# Side-chain swaps in a nanobody against a mycobacterial kinase

A loop glutamine, able both to donate and to accept hydrogen bonds, lies at the heart of this site on a serine/threonine protein kinase from *Mycolicibacterium insubricum*. The binder is a nanobody, numbered sequentially along its chain rather than by an antibody scheme. All structures and binding outcomes here are computer predictions, not measurements.

Target sequence: MLPPGIDGNGCAPDTAGSTQPSIVCKGSGTAGDPSRLTLTGAGDKAGLDAAFNQVVNRTKVVLCPGNIQSPGPWRRSAAPQVSAGTLMCGWQDKTPVVAWTDESRLLVVVAEGAPGVDALTALYRWWTTHS

Starting nanobody: DVQLVESGGGLVQAGGSLGLSCAASGTLSSDYSMGWYRQAPGKQREMVATSTSSGSTNYADSAKGRFTISRDNAKNTVYLQMNSLKPEDTAVYYCNYAAGLSPEDASNYWGQGTQVTVSS

Computed backbone of the complex, before any changes:
């Protein structure tokens, strides 16, 4: 269920002012892995889109590494004919962010990395192997 | 393969309007997103507006209220109406097509760009 490198013991419900069910997970500490992962559930597609837009609105959105559309569609390798959701790359202040929706599970996932040179690229590479 | 043909760029005075169009051809997915990005000299390419095949749109803050993206799915063409143009809007505008990104399939294409210059 959780992405590799994130175990359930490092996850806790987010009770700080959230109106949507959220879980916050700490990263493994491995270089290139996210330092923090936030999973937010939605009740339907409209709620999913609204939750994702809130993340986008607080993010300085940039193209994903390789000049890839952001926000833009993403697809699973196992089901390449169907969009799996929307992916966005960006920065929240100095923190690199890769965020995406998983429409089949009605989840918004926000991965935050440590600041640094090439930090967004490292976080994006993590995403390509864990989504 | 997908080819994108932009048109409609040019020189316009501040406060003026300009319309861009971009037609997609080739092997198109049934579900794709098209949009407009721009790049000023020495700056990163940034999103202006995108439109999905289902009709969802996204706008950069700098475009909201001034630019309108629209789409003709029968012609696989996306349009950007730009009003109240400012010198800060001067850039090369790129059409973008994206059908979905996975580790094995990066269906993401760019046009060659069209210059928009807004004189003060």
């Amino acid at each position: 269920m959780l992405p590799p490198g994130i175990d359930g013991n490092g996850c806790a419900p987010d009770t700080a002012g959230s109106t949507q069910p959220s879980i916050v997970c700490k990263g493994s500490g491995t270089a290139g892995d996210p330092s923090r992962l936030t999973l937010t559930g939605a009740g339907d597609k409209a709620g999913l889109d609204a939750a994702f837009n809130q993340v986008v609105n607080r993010t300085k959105v940039v193209l994903c590494p390789g000049n890839i559309q952001s926000p833009g569609p993403w697809r699973r390798s196992a089901a390449p004919q169907v969009s799996a959701g929307t992916l966005m790359c960006g920065w929240q202040d100095k923190t690199p962010v890769v965020a995406w929706t998983d429409e089949s599970r009605l989840l918004v996932v926000v991965a935050e990395g440590a600041p640094g040179v090439d930090a967004l690229t490292a976080l994006y590479r993590w995403w390509t192997t864990h989504s | 393969d997908v080819q994108l043909v932009e048109s409609g760029g040019g020189l316009v005075q501040a406060g003026g309007s300009l319309g861009l169009s971009c037609a997609a051809s080739g092997t198109l997915s049934s579900d794709y997103s098209m949009g407009w990005y721009r790049q000023a000299p020495g700056k990163q390419r940034e999103m202006v507006a995108t439109s999905t095949s289902s009709g969802s749109t996204n706008y950069a803050d700098s475009a909201k209220g001034r630019f309108t993206i629209s789409r003709d799915n029968a012609k696989n063409t996306v349009y950007l109406q730009m009003n109240s143009l400012k010198p800060e809007d001067t850039a090369v505008y790129y059409c973008n097509y994206a059908a979905g990104l996975s580790p094995e399939d990066a269906s993401n294409y760019w046009g060659q760009g069209t210059q928009v210059t807004v004189s003060s």

In the starting complex, that glutamine, target Q69, meets binder S33, Y37, N96, A98 and N108. Binder framework residues cover target L63, while the CDR1 and CDR3 loops make backbone hydrogen bonds to target R75. Each mutant is built from and compared with the parent, the best design up to that point.

## 1. Position 33

Swapping S to G at position 33, in CDR1, is predicted to strengthen binding. The serine hydrogen-bonds to target Q69 and rests against P73, whereas the glycine bonds to Q69 through its backbone. Binder A98 also loses contact with target P73. Removing the side chain may let the main chain approach the glutamine more closely. G33 is carried forward.

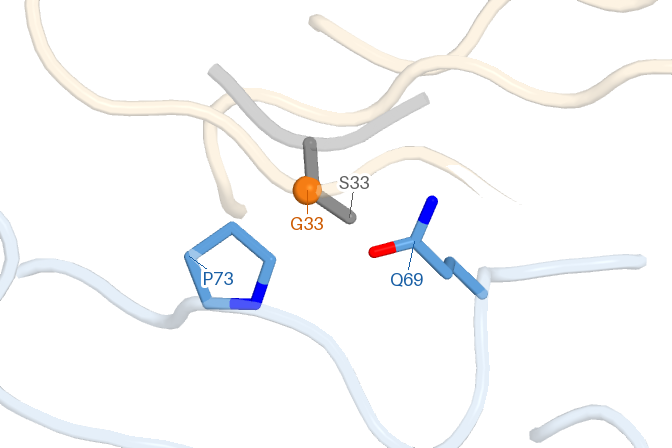
S to G at position 33, with the old side chain in gray, the new residue in orange and target Q69 and P73 in blue. Only one of the repeated predictions is pictured each time, with dashes for its possible hydrogen bonds; the description keeps to bonds found in a majority of the models.

## 2. Position 58

With N to Y at position 58, in CDR2, the mutant ranks far higher. The asparagine touches only target P71, but the tyrosine also reaches F52, N53 and V56 on a target helix. Binder T50 gains contact with target Q69 and P71, while binder N108 loses its bond to the Q69 backbone. The ring probably helps by covering a largely nonpolar patch that asparagine cannot span. This mutant becomes the parent.

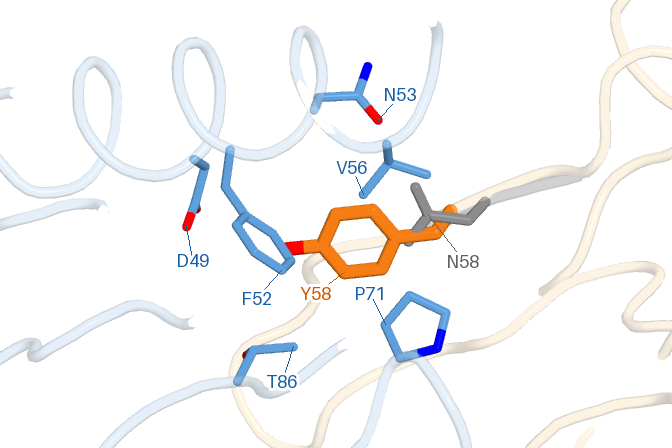
N to Y at position 58, among target F52, N53, V56 and P71.

## 3. Position 31

D to Y at position 31, in CDR1, leaves the ranking about level. The backbone bond to target R75 persists, and a hydrogen bond to the target S83 backbone gives way to packing against P73 and S83. Binder T50 loses contact with target P71. These gains and losses appear to cancel, and D31 stays.

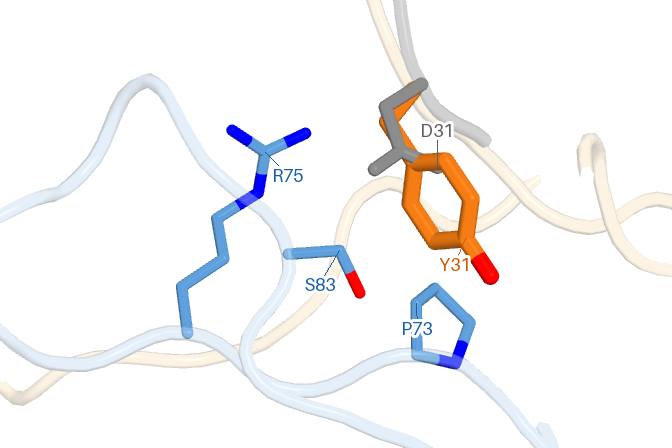
D to Y at position 31, near target P73, R75 and S83.

## 4. Position 29

Predicted binding hardly changes with S to G at position 29, in CDR1. The serine's hydrogen bond to target R75 disappears, and glycine makes no lasting contact. However, the backbone of binder S30 picks up a bond to that arginine, and binder D31 settles against target S83. The neighbours seem to compensate, and the parent is retained.

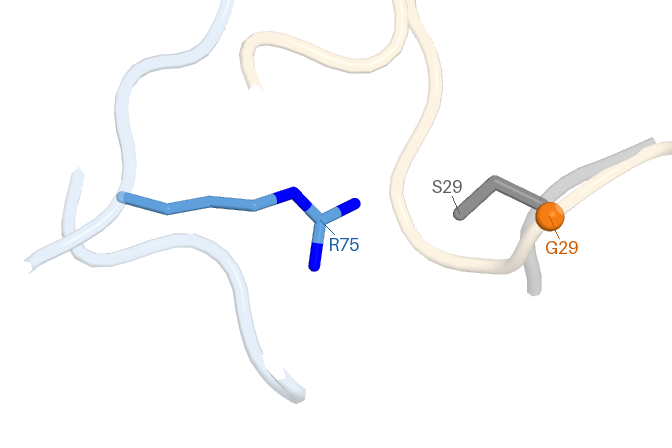
S to G at position 29, beside target R75.

## 5. Position 108

The mutant with N to F at position 108, in CDR3, ranks far lower. In the parent, the asparagine bonds to the backbone of target N67 and lies against I68. The mutant cannot be placed reliably on the target, so its contacts are unknown. A plausible reading is that a phenyl ring is too bulky this close to the target's main chain. The swap is dropped.

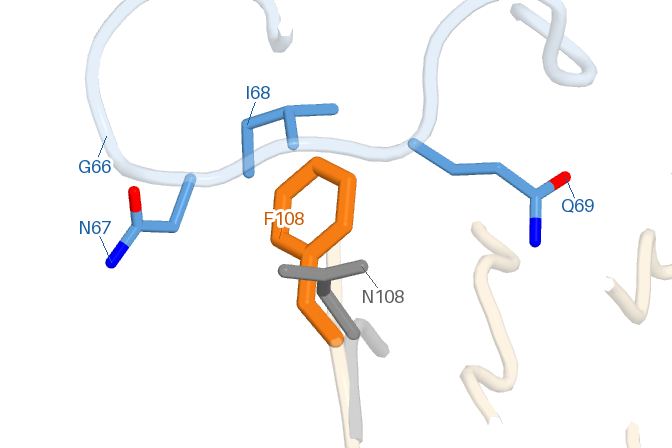
N to F at position 108, overlaid on the parent's pose beside target G66, N67, I68 and Q69.

## 6. Position 101

Changing L to W at position 101, in CDR3, makes little difference to the ranking. Leucine contacts target I68, while tryptophan hydrogen-bonds to target Y124, packs against W127 and T128, and pairs its backbone with those of P73 and R75. Other contacts shift in both directions, including the loss of binder W110's bond to target N67. A richer local network brings no net predicted gain, and L101 remains.

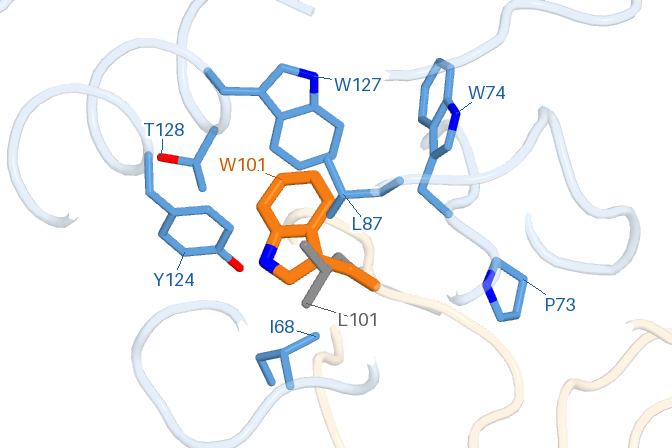
L to W at position 101, with target I68, P73, Y124, W127 and T128.

## 7. Positions 54, 57 and 97

Together, S to L at position 54, T to V at position 57 and Y to N at position 97 are predicted to weaken binding. In CDR2, S54 only grazes target K45, whereas L54 bonds to it through the backbone and touches target G85 and E103. Binder positions 57 (CDR2) and 97 (CDR3) stay in marginal contact with target N53 and Q69, respectively. The contacts do not explain the decline, and no swap can be singled out. None is kept.

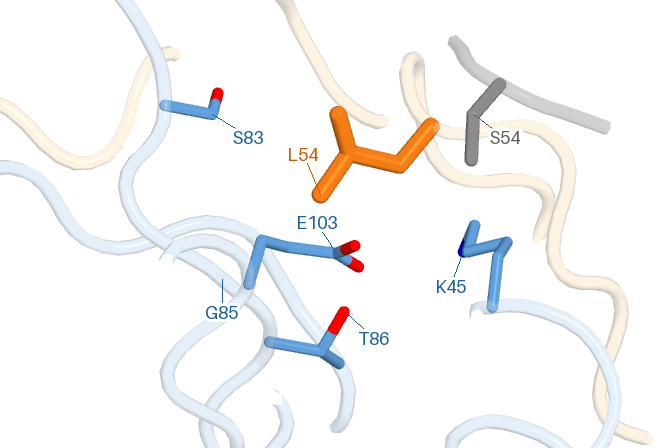
S to L at position 54, near target K45, G85 and E103.

## 8. Position 100

G to D at position 100, in CDR3, lowers the ranking. Glycine skims target P73, W74 and R75. Aspartate presses against R75, and binder L101 gains contacts with target G72 and P73. Despite the opposite charges, no salt bridge to the arginine appears. The loop may depend on the small size or backbone freedom of glycine, which is retained.

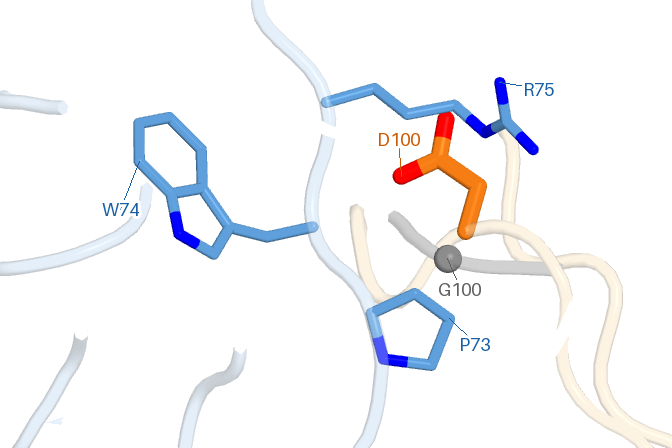
G to D at position 100, alongside target P73, W74 and R75.

## 9. Positions 31, 58 and 108

A mutant combining D to Q at position 31, Y to K at position 58 and N to M at position 108 ranks far lower. The parent residues engage target R75 and S83, the patch around F52, and N67 and I68, respectively. No dependable complex emerges for the mutant. Losing the tyrosine is a likely contributor, given mutant 2, but all three CDRs change at once and the effects cannot be separated. The parent stands.

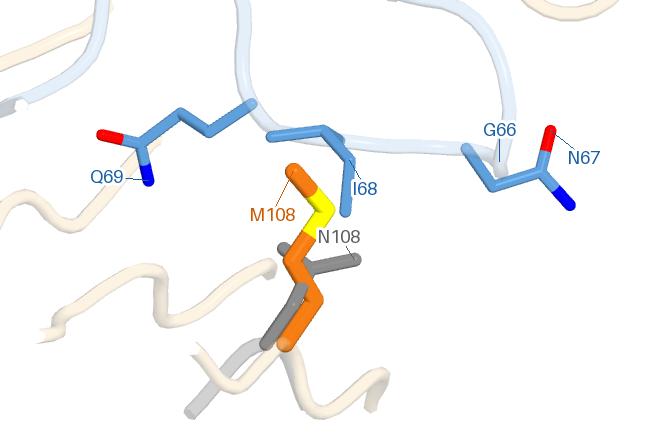
N to M at position 108, superimposed on the parent's pose near target N67, I68 and Q69.

## 10. Positions 29, 98 and 108

S to K at position 29, A to V at position 98 and N to G at position 108 are jointly predicted to weaken binding greatly. In the parent, these positions contact target R75, Q69, and N67 with I68, respectively. The mutant's placement is too uncertain to interpret. Charge repulsion near the arginine, crowding at the glutamine and lost packing at I68 are all possible, though none is tested alone. All three swaps are discarded.

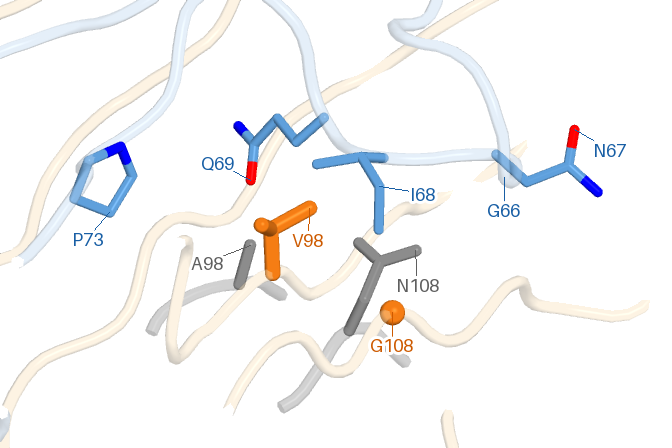
A to V at position 98 and N to G at position 108, with target N67, I68, Q69 and P73.

## 11. Position 108

With N to T at position 108, the mutant ranks on a par with the parent. Threonine only brushes target N67, giving up the asparagine's hydrogen bond and its contact with I68. Binder T50 also parts from target Q69. The bond therefore seems dispensable, which suggests that bulk is the difficulty with phenylalanine in mutant 5. N108 is kept.

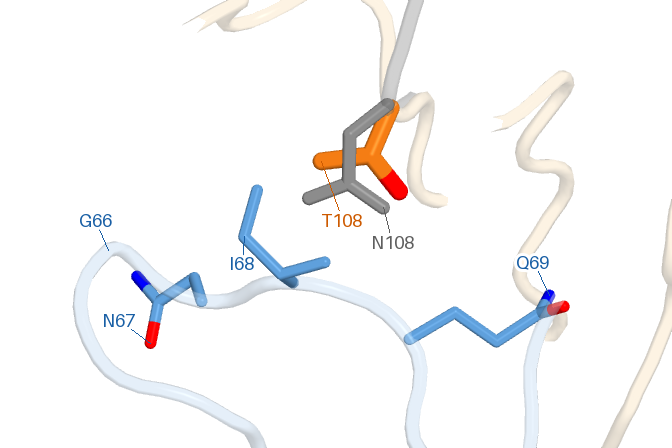
N to T at position 108, next to target G66, N67, I68 and Q69.

## 12. Position 33

The ranking falls sharply with G to L at position 33. Glycine bonds through its backbone to target Q69, while the leucine mutant has no trustworthy modelled position. Glycine outranks serine and far outranks leucine, an order that suggests there is very little room beside the glutamine. G33 stays.

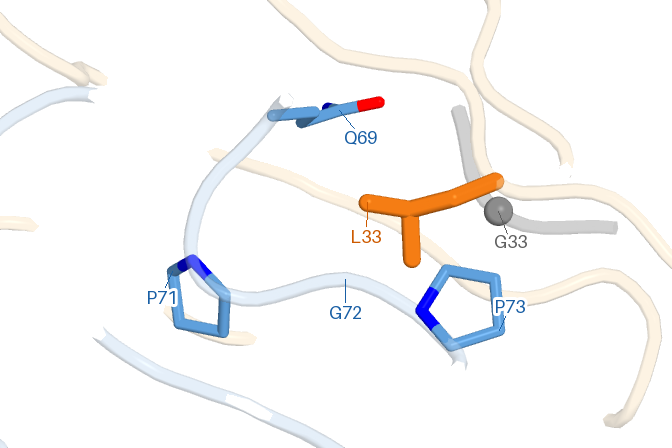
G to L at position 33, facing target Q69, P71, G72 and P73.

## 13. Position 97

On its own, Y to S at position 97 is predicted to weaken binding. Neither residue has much contact with target Q69, but elsewhere binder S29 and D31 lose their hydrogen bonds to target R75, even as new bonds form to K45 and Q69. The tyrosine may support the nanobody's loop arrangement, an inference also compatible with mutant 7, where it becomes asparagine. Y97 is retained.

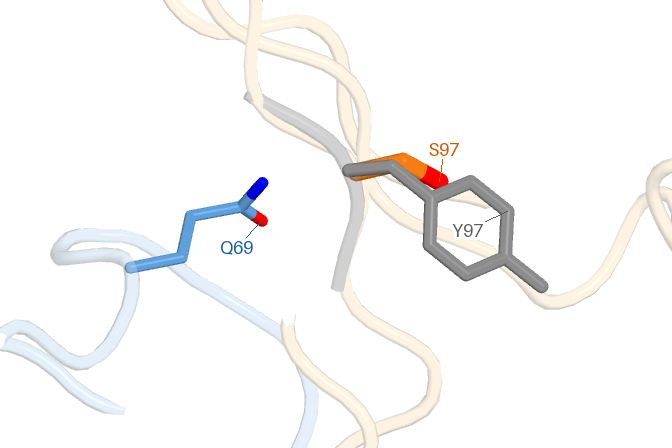
Y to S at position 97, near target Q69.

## 14. Position 100

The mutant carrying G to H at position 100 ranks lower. Histidine leans on target R75, which glycine scarcely reaches, and binder D31 and P103 gain contacts with target S83 and T128, respectively. Since the chemically different aspartate and histidine both fall short, the cost probably lies in adding a side chain at this point in the loop. The parent keeps G100.

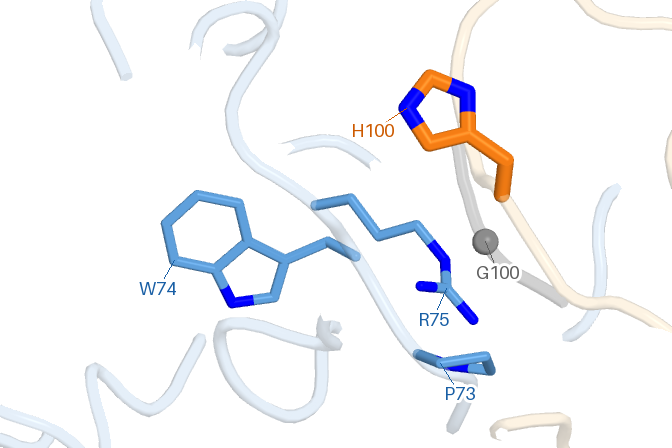
G to H at position 100, beside target P73, W74 and R75.

## 15. Positions 31, 54 and 58

Combining D to P at position 31, S to Q at position 54 and Y to N at position 58 gives a far lower ranking. Proline packs along target R75 and Q81 to S83 but lacks the aspartate's hydrogen bonds, and glutamine touches target S83. The restored asparagine contacts target F52 and P71 but not N53 or V56. Reversing the swap from mutant 2 plausibly contributes, although the other two may matter as well. Nothing is carried forward.

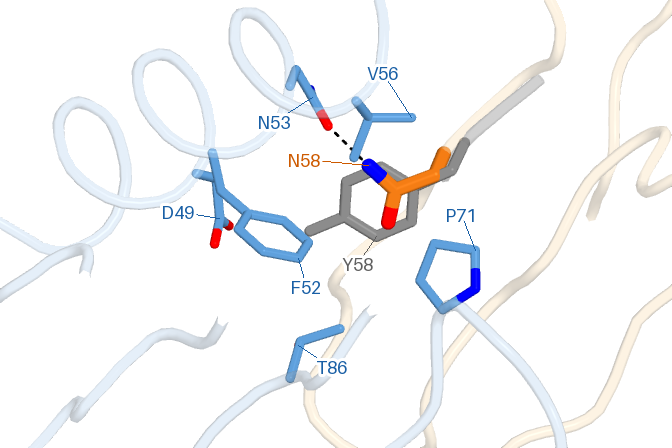
Y to N at position 58, with target F52, N53, V56 and P71.

## 16. Position 96

N to L at position 96, in CDR3, is predicted to weaken binding substantially. Leucine still lies against target Q69 but cannot replace the asparagine's hydrogen bond to it. Binder G33 also loses its bond to that glutamine, and binder W110 its bond to target N67. Because the two side chains are of roughly similar size, the amide's polarity is probably what counts. N96 remains.

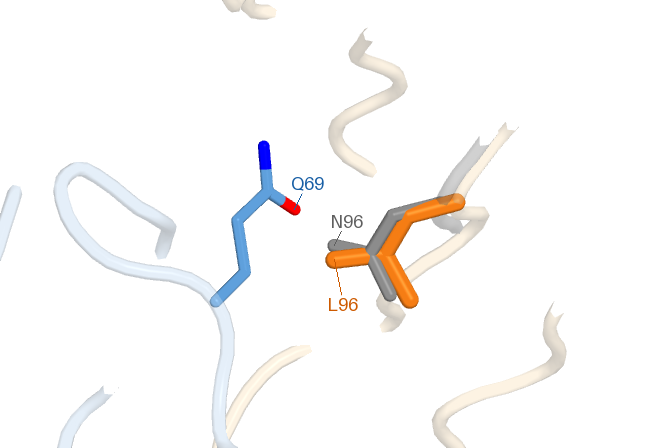
N to L at position 96, against target Q69.

## 17. Positions 29, 99 and 101

With S to L at position 29, A to G at position 99 and L to V at position 101, the mutant ranks higher. Binder L29 trades a hydrogen bond to target R75 for packing, and binder G99 keeps the backbone bond to it. Binder V101 leaves target I68, touches W127 and pairs its backbone with those of P73 and R75. Binder S30 gains bonds to target R75 and Q81, while binder D31 loses its bond to the arginine and T50 loses its packing. The loops may fit better around R75, but the credit belongs to the three swaps as a group. All enter the parent.

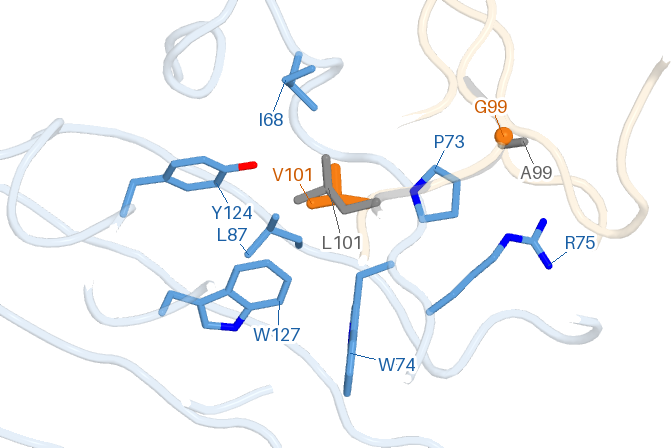
L to V at position 101 and A to G at position 99, among target I68, P73, R75 and W127.

## 18. Position 102

S to T at position 102, in CDR3, leaves predicted binding essentially unchanged. Both residues rest against target R75. Binder S54 gains a bond to target K45 and binder A106 a contact with target I68, without an evident benefit. The extra methyl group seems tolerated, and S102 stays.

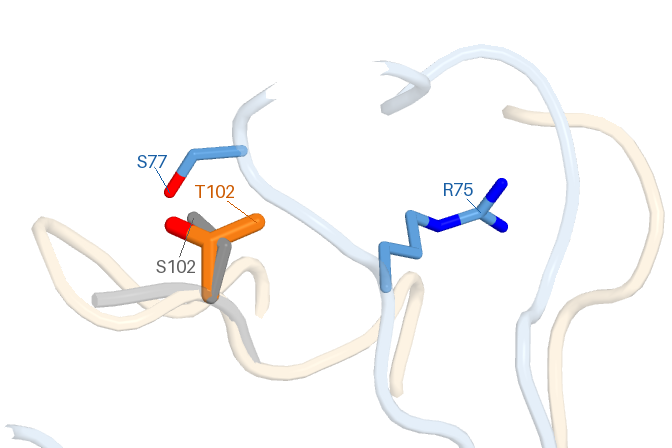
S to T at position 102, near target R75 and S77.

## The resulting design

The best design overall is mutant 17, which ranks far higher than the starting nanobody and has a confidently predicted interface. It differs from the start by L29, G33, Y58, G99 and V101.

Final nanobody: DVQLVESGGGLVQAGGSLGLSCAASGTLLSDYGMGWYRQAPGKQREMVATSTSSGSTYYADSAKGRFTISRDNAKNTVYLQMNSLKPEDTAVYYCNYAGGVSPEDASNYWGQGTQVTVSS

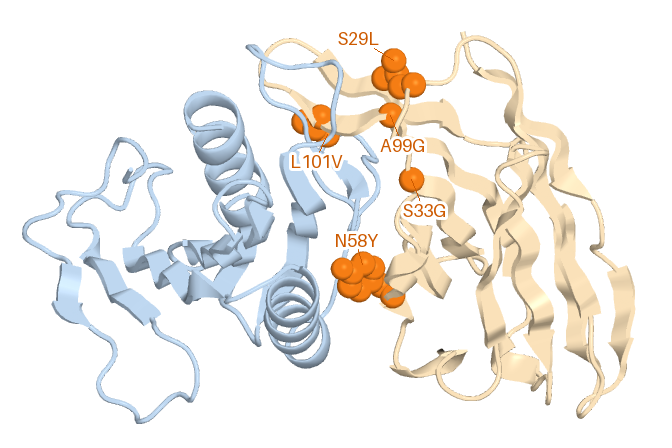
The whole final complex, with the target in pale blue, the binder in pale orange and the side chains that differ from the start as orange spheres.

## What this target wants from a binder

The predictions favor a close, polar fit around target Q69, with glycine at binder position 33 and a hydrogen-bonding asparagine at 96. They also favor tyrosine at binder position 58, where its ring covers target F52, V56 and P71. Position 108 suits a compact polar residue such as asparagine or threonine. Binder framework residues Y37, R45 and W110 cover target L63 in both the starting and final designs, although no swap tests them.

Around target P73 and R75, the favored design relies largely on backbone hydrogen bonds, with binder L29, G99 and V101 preferred as a set and glycine kept at 100. Binder positions 29, 31, 101 and 102 each tolerate the single swap tried there.

The predictions argue against leucine at binder position 33 or 96, a bulky ring at 108, a side chain at 100 and removal of the tyrosine at 58 or 97. Additional contacts alone are a poor guide, since several mutants gain them without ranking any higher.